Side-chain changes in an antibody Fv against a DUF1508 domain-containing protein

The target was a DUF1508 domain-containing protein from Pseudoxanthomonas: MGVRTITDNGHSLTVQTVEKTDTLGATYWQGRAMFRVADARARVDVVTTARHATRESAEEAALALARRNGWGAS

Starting Fv, with heavy (HC) and light (LC) chains each numbered sequentially: VH: QVQLQHSGGGLEQPGGSLRISCAASGFTVPPILSSWVRQAPGKGLQWVSTINLIGGRTHYADSVRGRFTVSRDTSKNMVYLQMNSLRVEDTALYYCVKDRNLPFFWGQGTLVTVSS VL: DIQMTQSPATLSVSPGETVTLSCRASQSIIDFVAWYRHKAGQAPMILVSGADSRASGAPARFSGSGYGTEFTLTITSLQSEDFAVYYCLQSLTPVFTFGQGTKVEVK

Modelled complex:
């Protein structure tokens, strides 16, 4: 599991990567993005839907998911 | 159970205006983005607009920018598309689409017809 | 805007066949692609998200693959309800773009 906090113009984003195992014993990575919007009043907590082969790809996808959902936008 | 209820739609003349609506209910986890996607007769799917339901930021396809306005009423879980300066090319079935990490939830659509 | 190009435009096949549809993005979209089956008179049905994750409710015969700019949808043992139009969609940005569609029709 990995945890990284990114700050951009005072907007914090926490990215978490978690290794998961399916019912057949195969492993994959999931990304999770956590941030606040609306002047810190609303918390956003979203997970990637893909089965990522690496921690790095899960992290990249989680960052992209945060940006498309409004992290860092005014 | 998620439901996306469309309302509005109908027949209008070129240059006219219509407002269509989408009411959302049944979400356990609230959506973040709401989009309008349309399909003209015999054509493919075309993205029209997106609104971020939390911060209110909007995005528009070039073909509708300046003519269409997407908005929301958070207290009623409603999203609206105000369509002004309508053209024959705007004739389509308009879908409301809700999304948190992917555009998964689609309404059944409402028909807008623009003709003389 | 990110352009999505589907191929082929039309595919004529028999039931029971395995088919592969392609979608290319004009720039990297990581894995932010979804595939939809669209039958006339119905709302589009999501089949695959995140390039390779079968959506809840989608039949097991659908699978996806790809990363970056090149993506595929595979349908094994094609059923009668699979004769429809298929769309890929990029959702990396809130400015979504669809491919132009691939029509799968009975031979």
């Amino acid at each position: 599991m990995g945890v990284r906090t990114i700050t951009d113009n005072g907007h914090s984003l926490t990215v978490q990567t978690v290794e998961k195992t399916d019912t057949l014993g195969a492993t994959y990575w999931q990304g999770r993005a956590m941030f606040r919007v609306a002047d810190a009043r609303a918390r956003v907590d979203v997970v990637t839907t893909a089965r990522h082969a690496t921690r790095e790809s899960a992290e990249e996808a989680a960052l992209a998911l945060a940006r498309r959902n409004g992290w860092g936008a005014s | 159970q998620v439901q996306l209820q469309h309302s509005g739609g109908g027949l209008e003349q070129p240059g006219g205006s219509l407002r269509i609506s989408c009411a959302a209910s049944g979400f356990t986890v609230p959506p973040i983005l709401s989009s309008w996607v349309r399909q003209a007769p015999g054509k493919g799917l075309q993205w029209v607009s997106t609104i971020n339901l939390i911060g209110g930021r909007t995005h528009y396809a070039d073909s509708v920018r300046g003519r269409f306005t997407v908005s929301r009423d958070t207290s009623k879980n409603m999203v609206y598309l105000q369509m002004n300066s309508l053209r024959v090319e705007d004739t389509a079935l308009y879908y409301c689409v809700k999304d948190r990490n992917l555009p998964f939830f689609w309404g059944q659509g409402t028909l807008v017809t623009v003709s003389s | 805007d990110i352009q999505m190009t589907q191929s082929p435009a039309t595919l004529s096949v028999s039931p029971g066949e395995t088919v592969t549809l392609s979608c290319r993005a004009s720039q990297s979209i990581i894995d932010f692609v979804a595939w939809y089956r669209h039958k006339a008179g119905q709302a589009p049905m999501i089949l695959v998200s995140g390039a390779d994750s079968r959506a809840s409710g989608a039949p097991a015969r659908f699978s996806g693959s790809g990363y970056g700019t090149e993506f595929t949808l595979t349908i094994t043992s094609l059923q009668s309800e699979d004769f429809a139009v298929y769309y890929c969609l990029q959702s990396l940005t809130p400015v979504f773009t669809f491919g132009q569609g691939t029509k799968v029709e009975v031979k």

All structures and binding outcomes here were computed, and none was measured.

Trial 1. Leucine in place of HC Asp99 and threonine in place of HC Leu102 sharply decreased predicted affinity against the starting design, which remained the reference. In CDR-H3, Asp99 had formed a salt bridge with target Arg68, and Leu102 had rested on target Thr49. The variant could not be placed reliably, so lost charge pairing was only a possible cause.

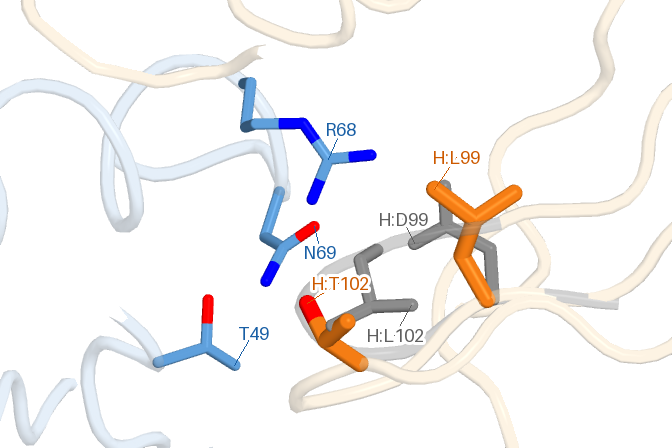
HC Leu99 and Thr102 overlaid on the reference pose near target Thr49, Arg68 and Asn69, with old side chains gray, new ones orange and target residues blue. In every panel, a dashed line is a polar contact in that particular model; the description keeps to bonds found in a majority of the models.

Trial 2. With glutamate in place of HC Asp99 and histidine in place of HC Arg100, the modelled interface deteriorated. Glutamate kept the bridge to target Arg68. Arg100 had hydrogen-bonded to the target's Asp45 backbone, packed against Val46 and bonded through its own backbone to Asn69, whereas the shorter histidine only grazed Asp45.

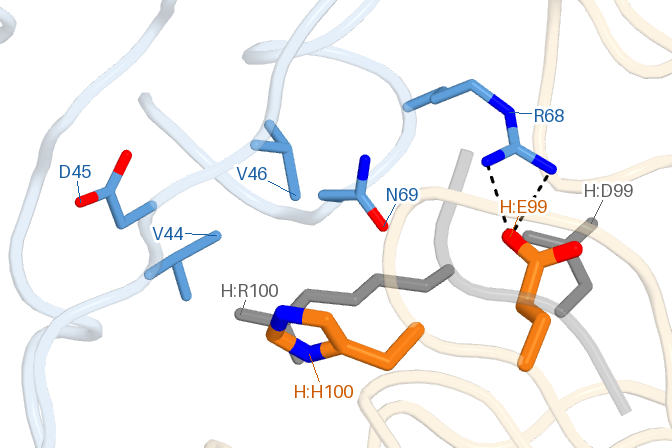
HC Glu99 and His100 with target Asp45, Val46, Arg68 and Asn69.

Trial 3. Alanine in place of LC Ser91 and asparagine in place of LC Pro94, both in CDR-L3, left predicted affinity about level and were not kept. Position 91 bonded to target Arg68 through its backbone, which alanine could also do. Asn94 traded proline's packing on Arg68 for a hydrogen bond to that residue's backbone.

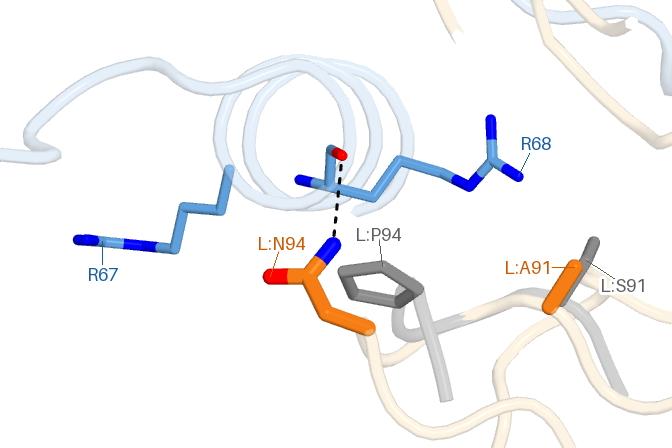
LC Ala91 and Asn94 beside target Arg67 and Arg68.

Trial 4. Methionine in place of LC Phe32 was strongly disfavored by the calculation. The CDR-L1 ring had covered Ala61, Ala64, Leu65 and Arg68 on the target helix, while methionine merely brushed the first three. This largely nonpolar patch appeared to suit a broad, rigid ring better than a slender, flexible chain.

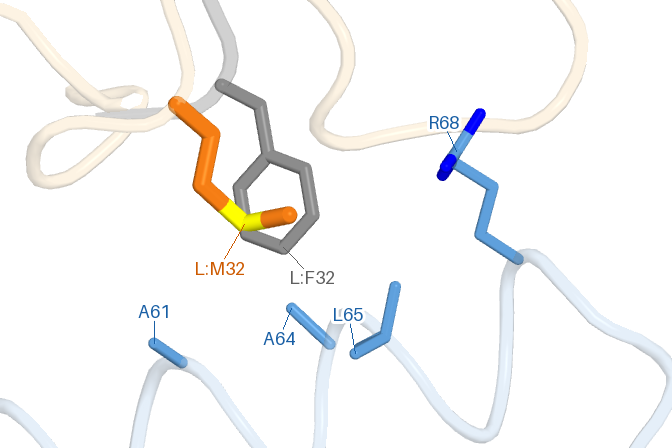
LC Met32 with target Ala61, Ala64, Leu65 and Arg68.

Trial 5. Valine in place of LC Ser53 increased predicted affinity, and the variant became the reference. This CDR-L2 position gave up a hydrogen bond to the target's Thr49 backbone and packed against Thr49 and Ala50 instead. The added nonpolar contact plausibly outweighed both that bond and HC Asn101's lost packing on Thr49.

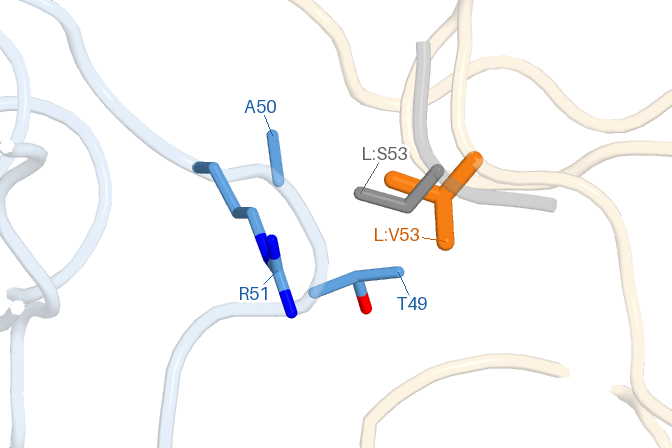
LC Val53 near target Thr49, Ala50 and Arg51.

Trial 6. With leucine in place of LC Ile30 and asparagine in place of LC Asp52, the modelled interface improved, and both changes were carried forward. Leu30 lay against target Glu60 as isoleucine had, position 52 lost a faint contact with target Ala50, and LC Tyr67 lost its hydrogen bond to Glu60. These contacts did not explain the gain.

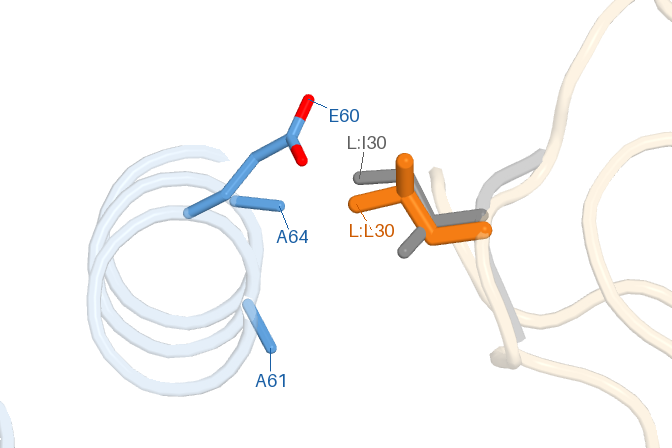
LC Leu30 with target Glu60, Ala61 and Ala64.

Trial 7. Arginine in place of both HC Leu33 and LC Ser91 was predicted to diminish binding greatly. Leu33 had skimmed target Arg68 and Asn69, and the Ser91 backbone had bonded to Arg68. No dependable pose emerged, perhaps because two bulky positive side chains had been introduced near that target arginine.

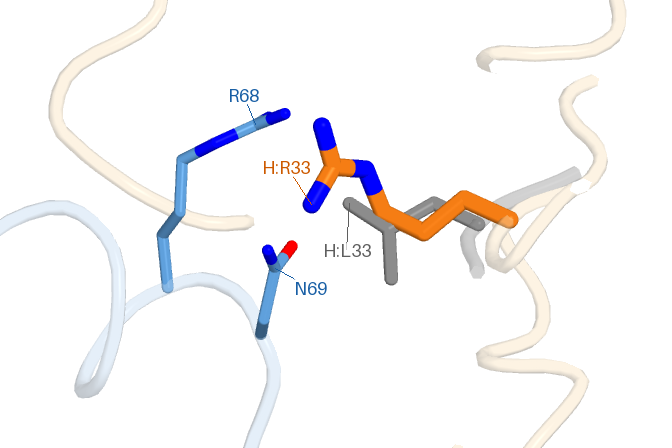
HC Arg33 overlaid on the reference pose near target Arg68 and Asn69.

Trial 8. Isoleucine in place of LC Ser91 made little difference to predicted affinity, and the reference stood. The backbone bond to target Arg68 persisted, and LC Phe96 gained packing on that residue. As with alanine, a main-chain contact seemed to tolerate a different side chain.

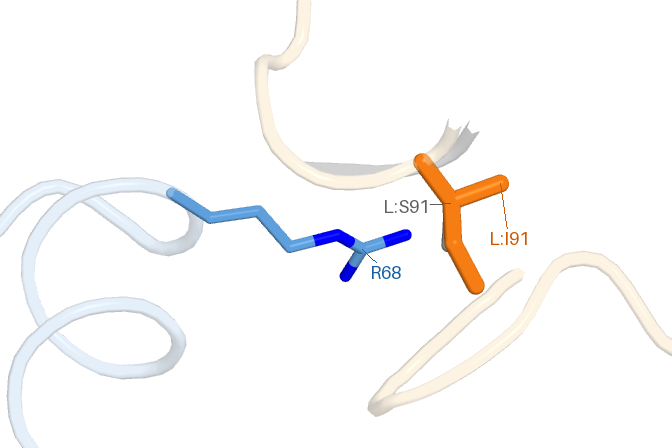
LC Ile91 beside target Arg68.

Trial 9. Glutamate in place of HC Asp99, this time alone, decreased predicted affinity. The salt bridge to target Arg68 survived, but neighboring HC Arg100 lost its backbone bond to target Asn69. The extra methylene may have displaced the loop even though the charge was conserved.

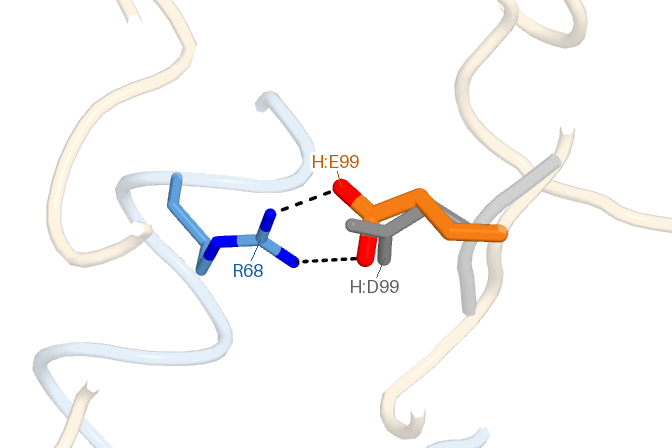
HC Glu99 beside target Arg68.

Trial 10. Aspartate in place of HC Ile32 and isoleucine in place of LC Leu92 were disfavored by the calculation. Ile32, in CDR-H1, had leaned on target Asn69; aspartate hydrogen-bonded to it, touched Val46 and formed a salt bridge with Arg68. Ile92 firmed up a faint contact with target Ala64. However, HC Arg100 lost target Val46 and Asn69, and HC Ile54 lost target Val37, which may have outweighed the gains.

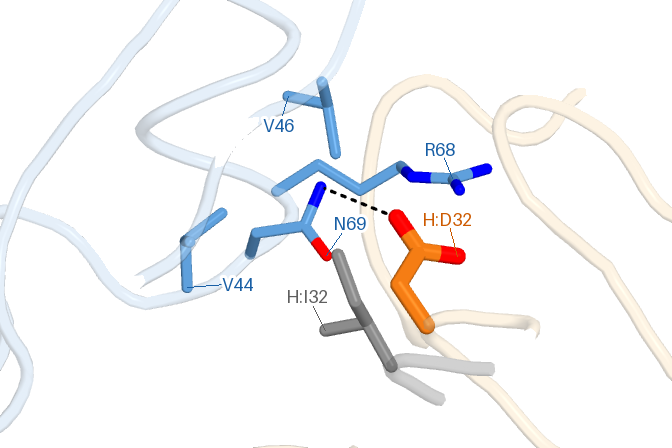
HC Asp32 among target Val44, Val46, Arg68 and Asn69.

Trial 11. Glutamine in place of HC Asn101 and glutamate in place of HC Pro103 were predicted to diminish binding. Glutamine kept asparagine's bond to the target's Val47 backbone but exchanged Thr49 and Leu65 for Val46. Neither residue at 103 made a lasting contact. HC Arg100 lost its hold on target Asp45, Val46 and Asn69, suggesting a shift in CDR-H3.

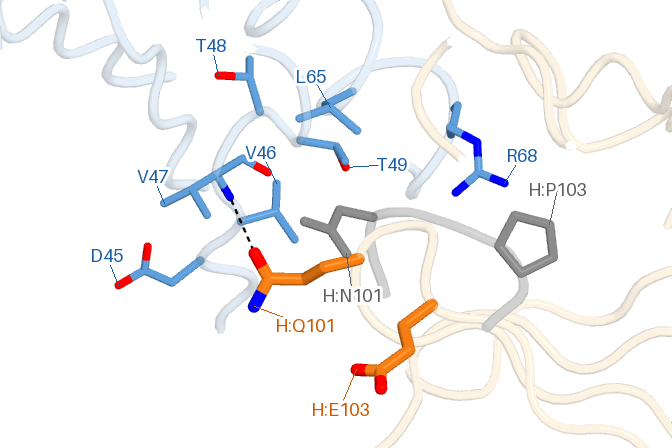
HC Gln101 and Glu103 with target Asp45 through Thr49, Leu65 and Arg68.

Trial 12. With leucine in place of HC Ile32 and valine in place of LC Phe96, the modelled interface deteriorated. Leucine retained target Asn69 and added Val44, but the smaller valine lost the ring's light contact with target Arg68. LC Val53 also came away from target Ala50. Neither change could be singled out.

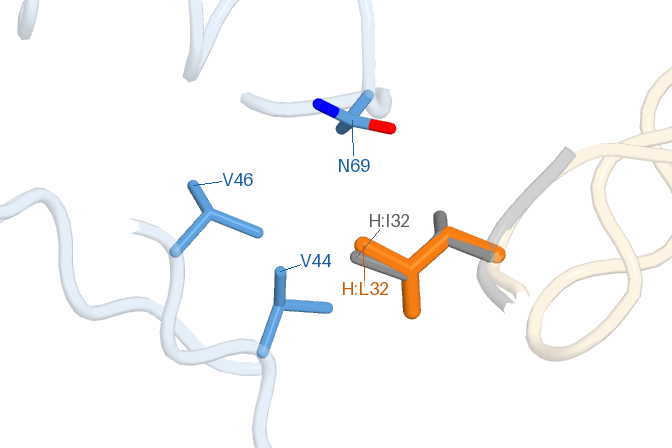
HC Leu32 with target Val44, Val46 and Asn69.

Trial 13. Leucine in place of HC Asn52 and asparagine in place of LC Val53 were predicted to boost binding, giving a new reference. In CDR-H2, leucine replaced a bond to the target's Asn69 backbone with packing on that residue. Where valine had rested on target Thr49 and Ala50, Asn53 bonded to the Thr49 backbone and lay against Arg51. LC Gly50 and HC Asn101 also gained contacts with Thr49, and HC Ile32 moved from target Asn69 to Val46. A closer fit around Thr49 may have offset the losses, which included the salt bridge from HC Asp99 to target Arg68.

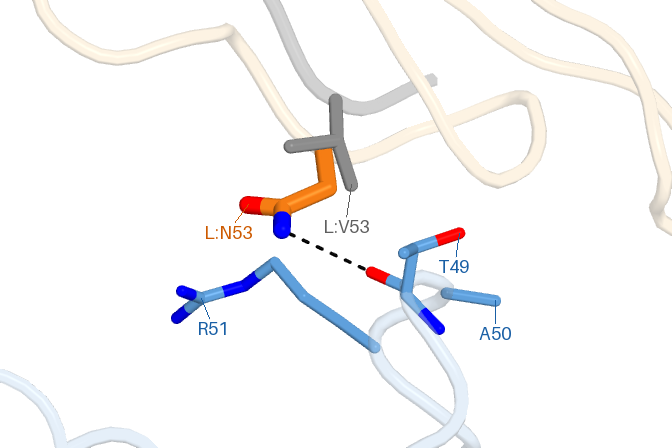
LC Asn53 near target Thr49, Ala50 and Arg51.

Trial 14. Phenylalanine in place of HC Ile54 and isoleucine in place of HC Leu102 were about neutral in the calculation and were not retained. The ring kept target Val37 and Val44 while exchanging Ala42 for Arg43, suggesting room for either hydrophobic shape. Position 102 lost only marginal contacts with target Thr49 and Arg68.

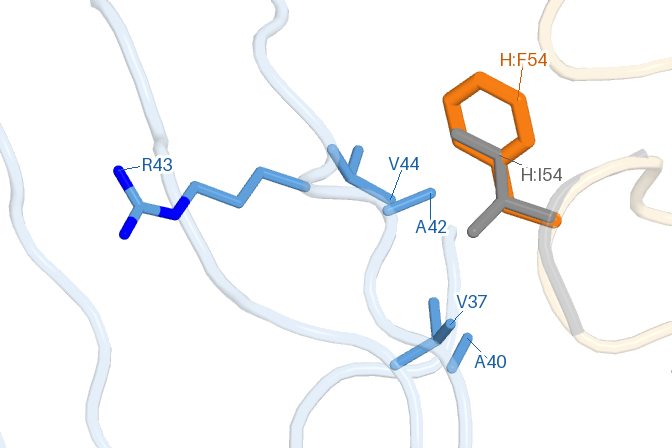
HC Phe54 with target Val37, Ala42, Arg43 and Val44.

Trial 15. With arginine in place of LC Phe32 and threonine in place of LC Asn52, predicted affinity decreased steeply. Phe32 had covered target Ala61, Ala64 and Leu65, while Asn52 had packed against target Arg51 and bonded to its backbone. The variant's pose was uncertain, although a charge would probably suit the nonpolar helix patch poorly.

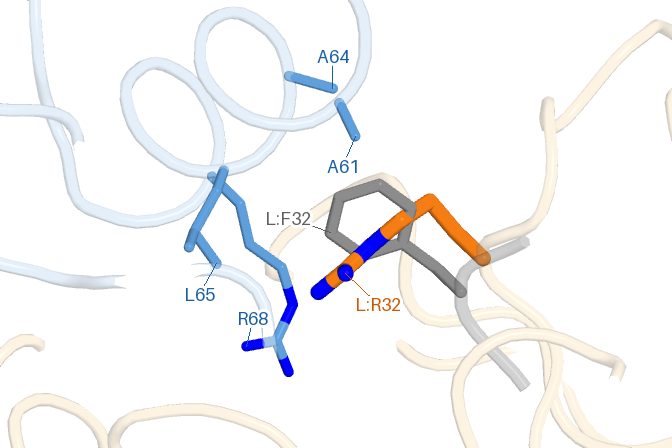
LC Arg32 with target Ala61, Ala64, Leu65 and Arg68.

Trial 16. Lysine in place of HC Arg100 and glutamate in place of LC Phe96 were heavily disfavored by the calculation. Lysine kept the charge but lost the bond to the target's Asp45 backbone, possibly for want of arginine's reach and multiple donors. Glu96 replaced ring packing on target Arg68 with a salt bridge, which did not rescue the pair.

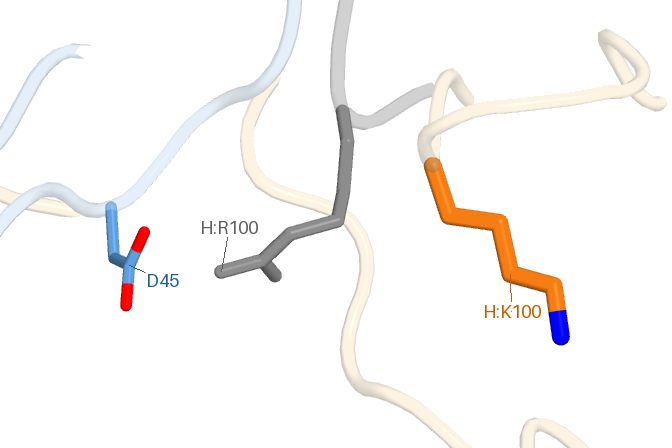
HC Lys100 with target Asp45.

The best design came from trial 13 and was strongly favored over the start by the calculation. It carried HC Leu52 with LC Leu30, Asn52 and Asn53: VH: QVQLQHSGGGLEQPGGSLRISCAASGFTVPPILSSWVRQAPGKGLQWVSTILLIGGRTHYADSVRGRFTVSRDTSKNMVYLQMNSLRVEDTALYYCVKDRNLPFFWGQGTLVTVSS VL: DIQMTQSPATLSVSPGETVTLSCRASQSILDFVAWYRHKAGQAPMILVSGANNRASGAPARFSGSGYGTEFTLTITSLQSEDFAVYYCLQSLTPVFTFGQGTKVEVK

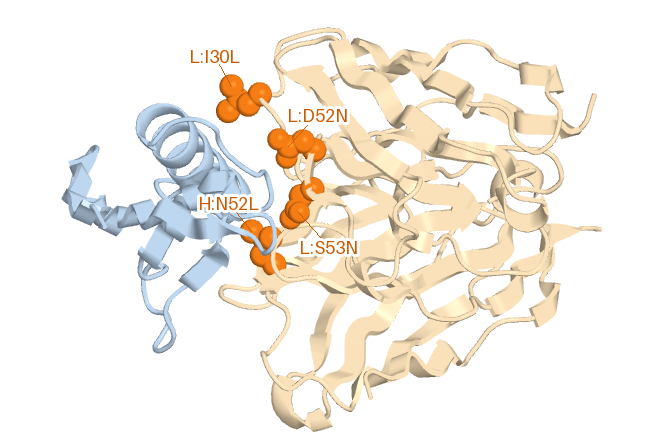
The final complex, with the target pale blue, the binder pale orange and side chains that differ from the start as orange spheres.

Overall, the predictions favored a binder spanning the target's helix, strand and adjoining loop. The clearest preference was an aromatic ring at LC 32 over target Ala61, Ala64 and Leu65. HC Arg100 and Asn101 supplied hydrogen bonds to the strand backbone at Asp45 and Val47, though their replacements were tested only in pairs. Aspartate was preferred to glutamate at HC 99, even though the best model lacked its salt bridge. Hydrophobic residues at HC 32, 52 and 54 and at LC 30 and 96 provided packing, while asparagines at LC 52 and 53 engaged the target loop at Thr49 and Arg51.

LC 91 tolerated alanine or isoleucine. The calculation disfavored variants that removed the LC 32 ring, disturbed HC 99 to 101, or added charges around target Arg68, even when a new salt bridge formed.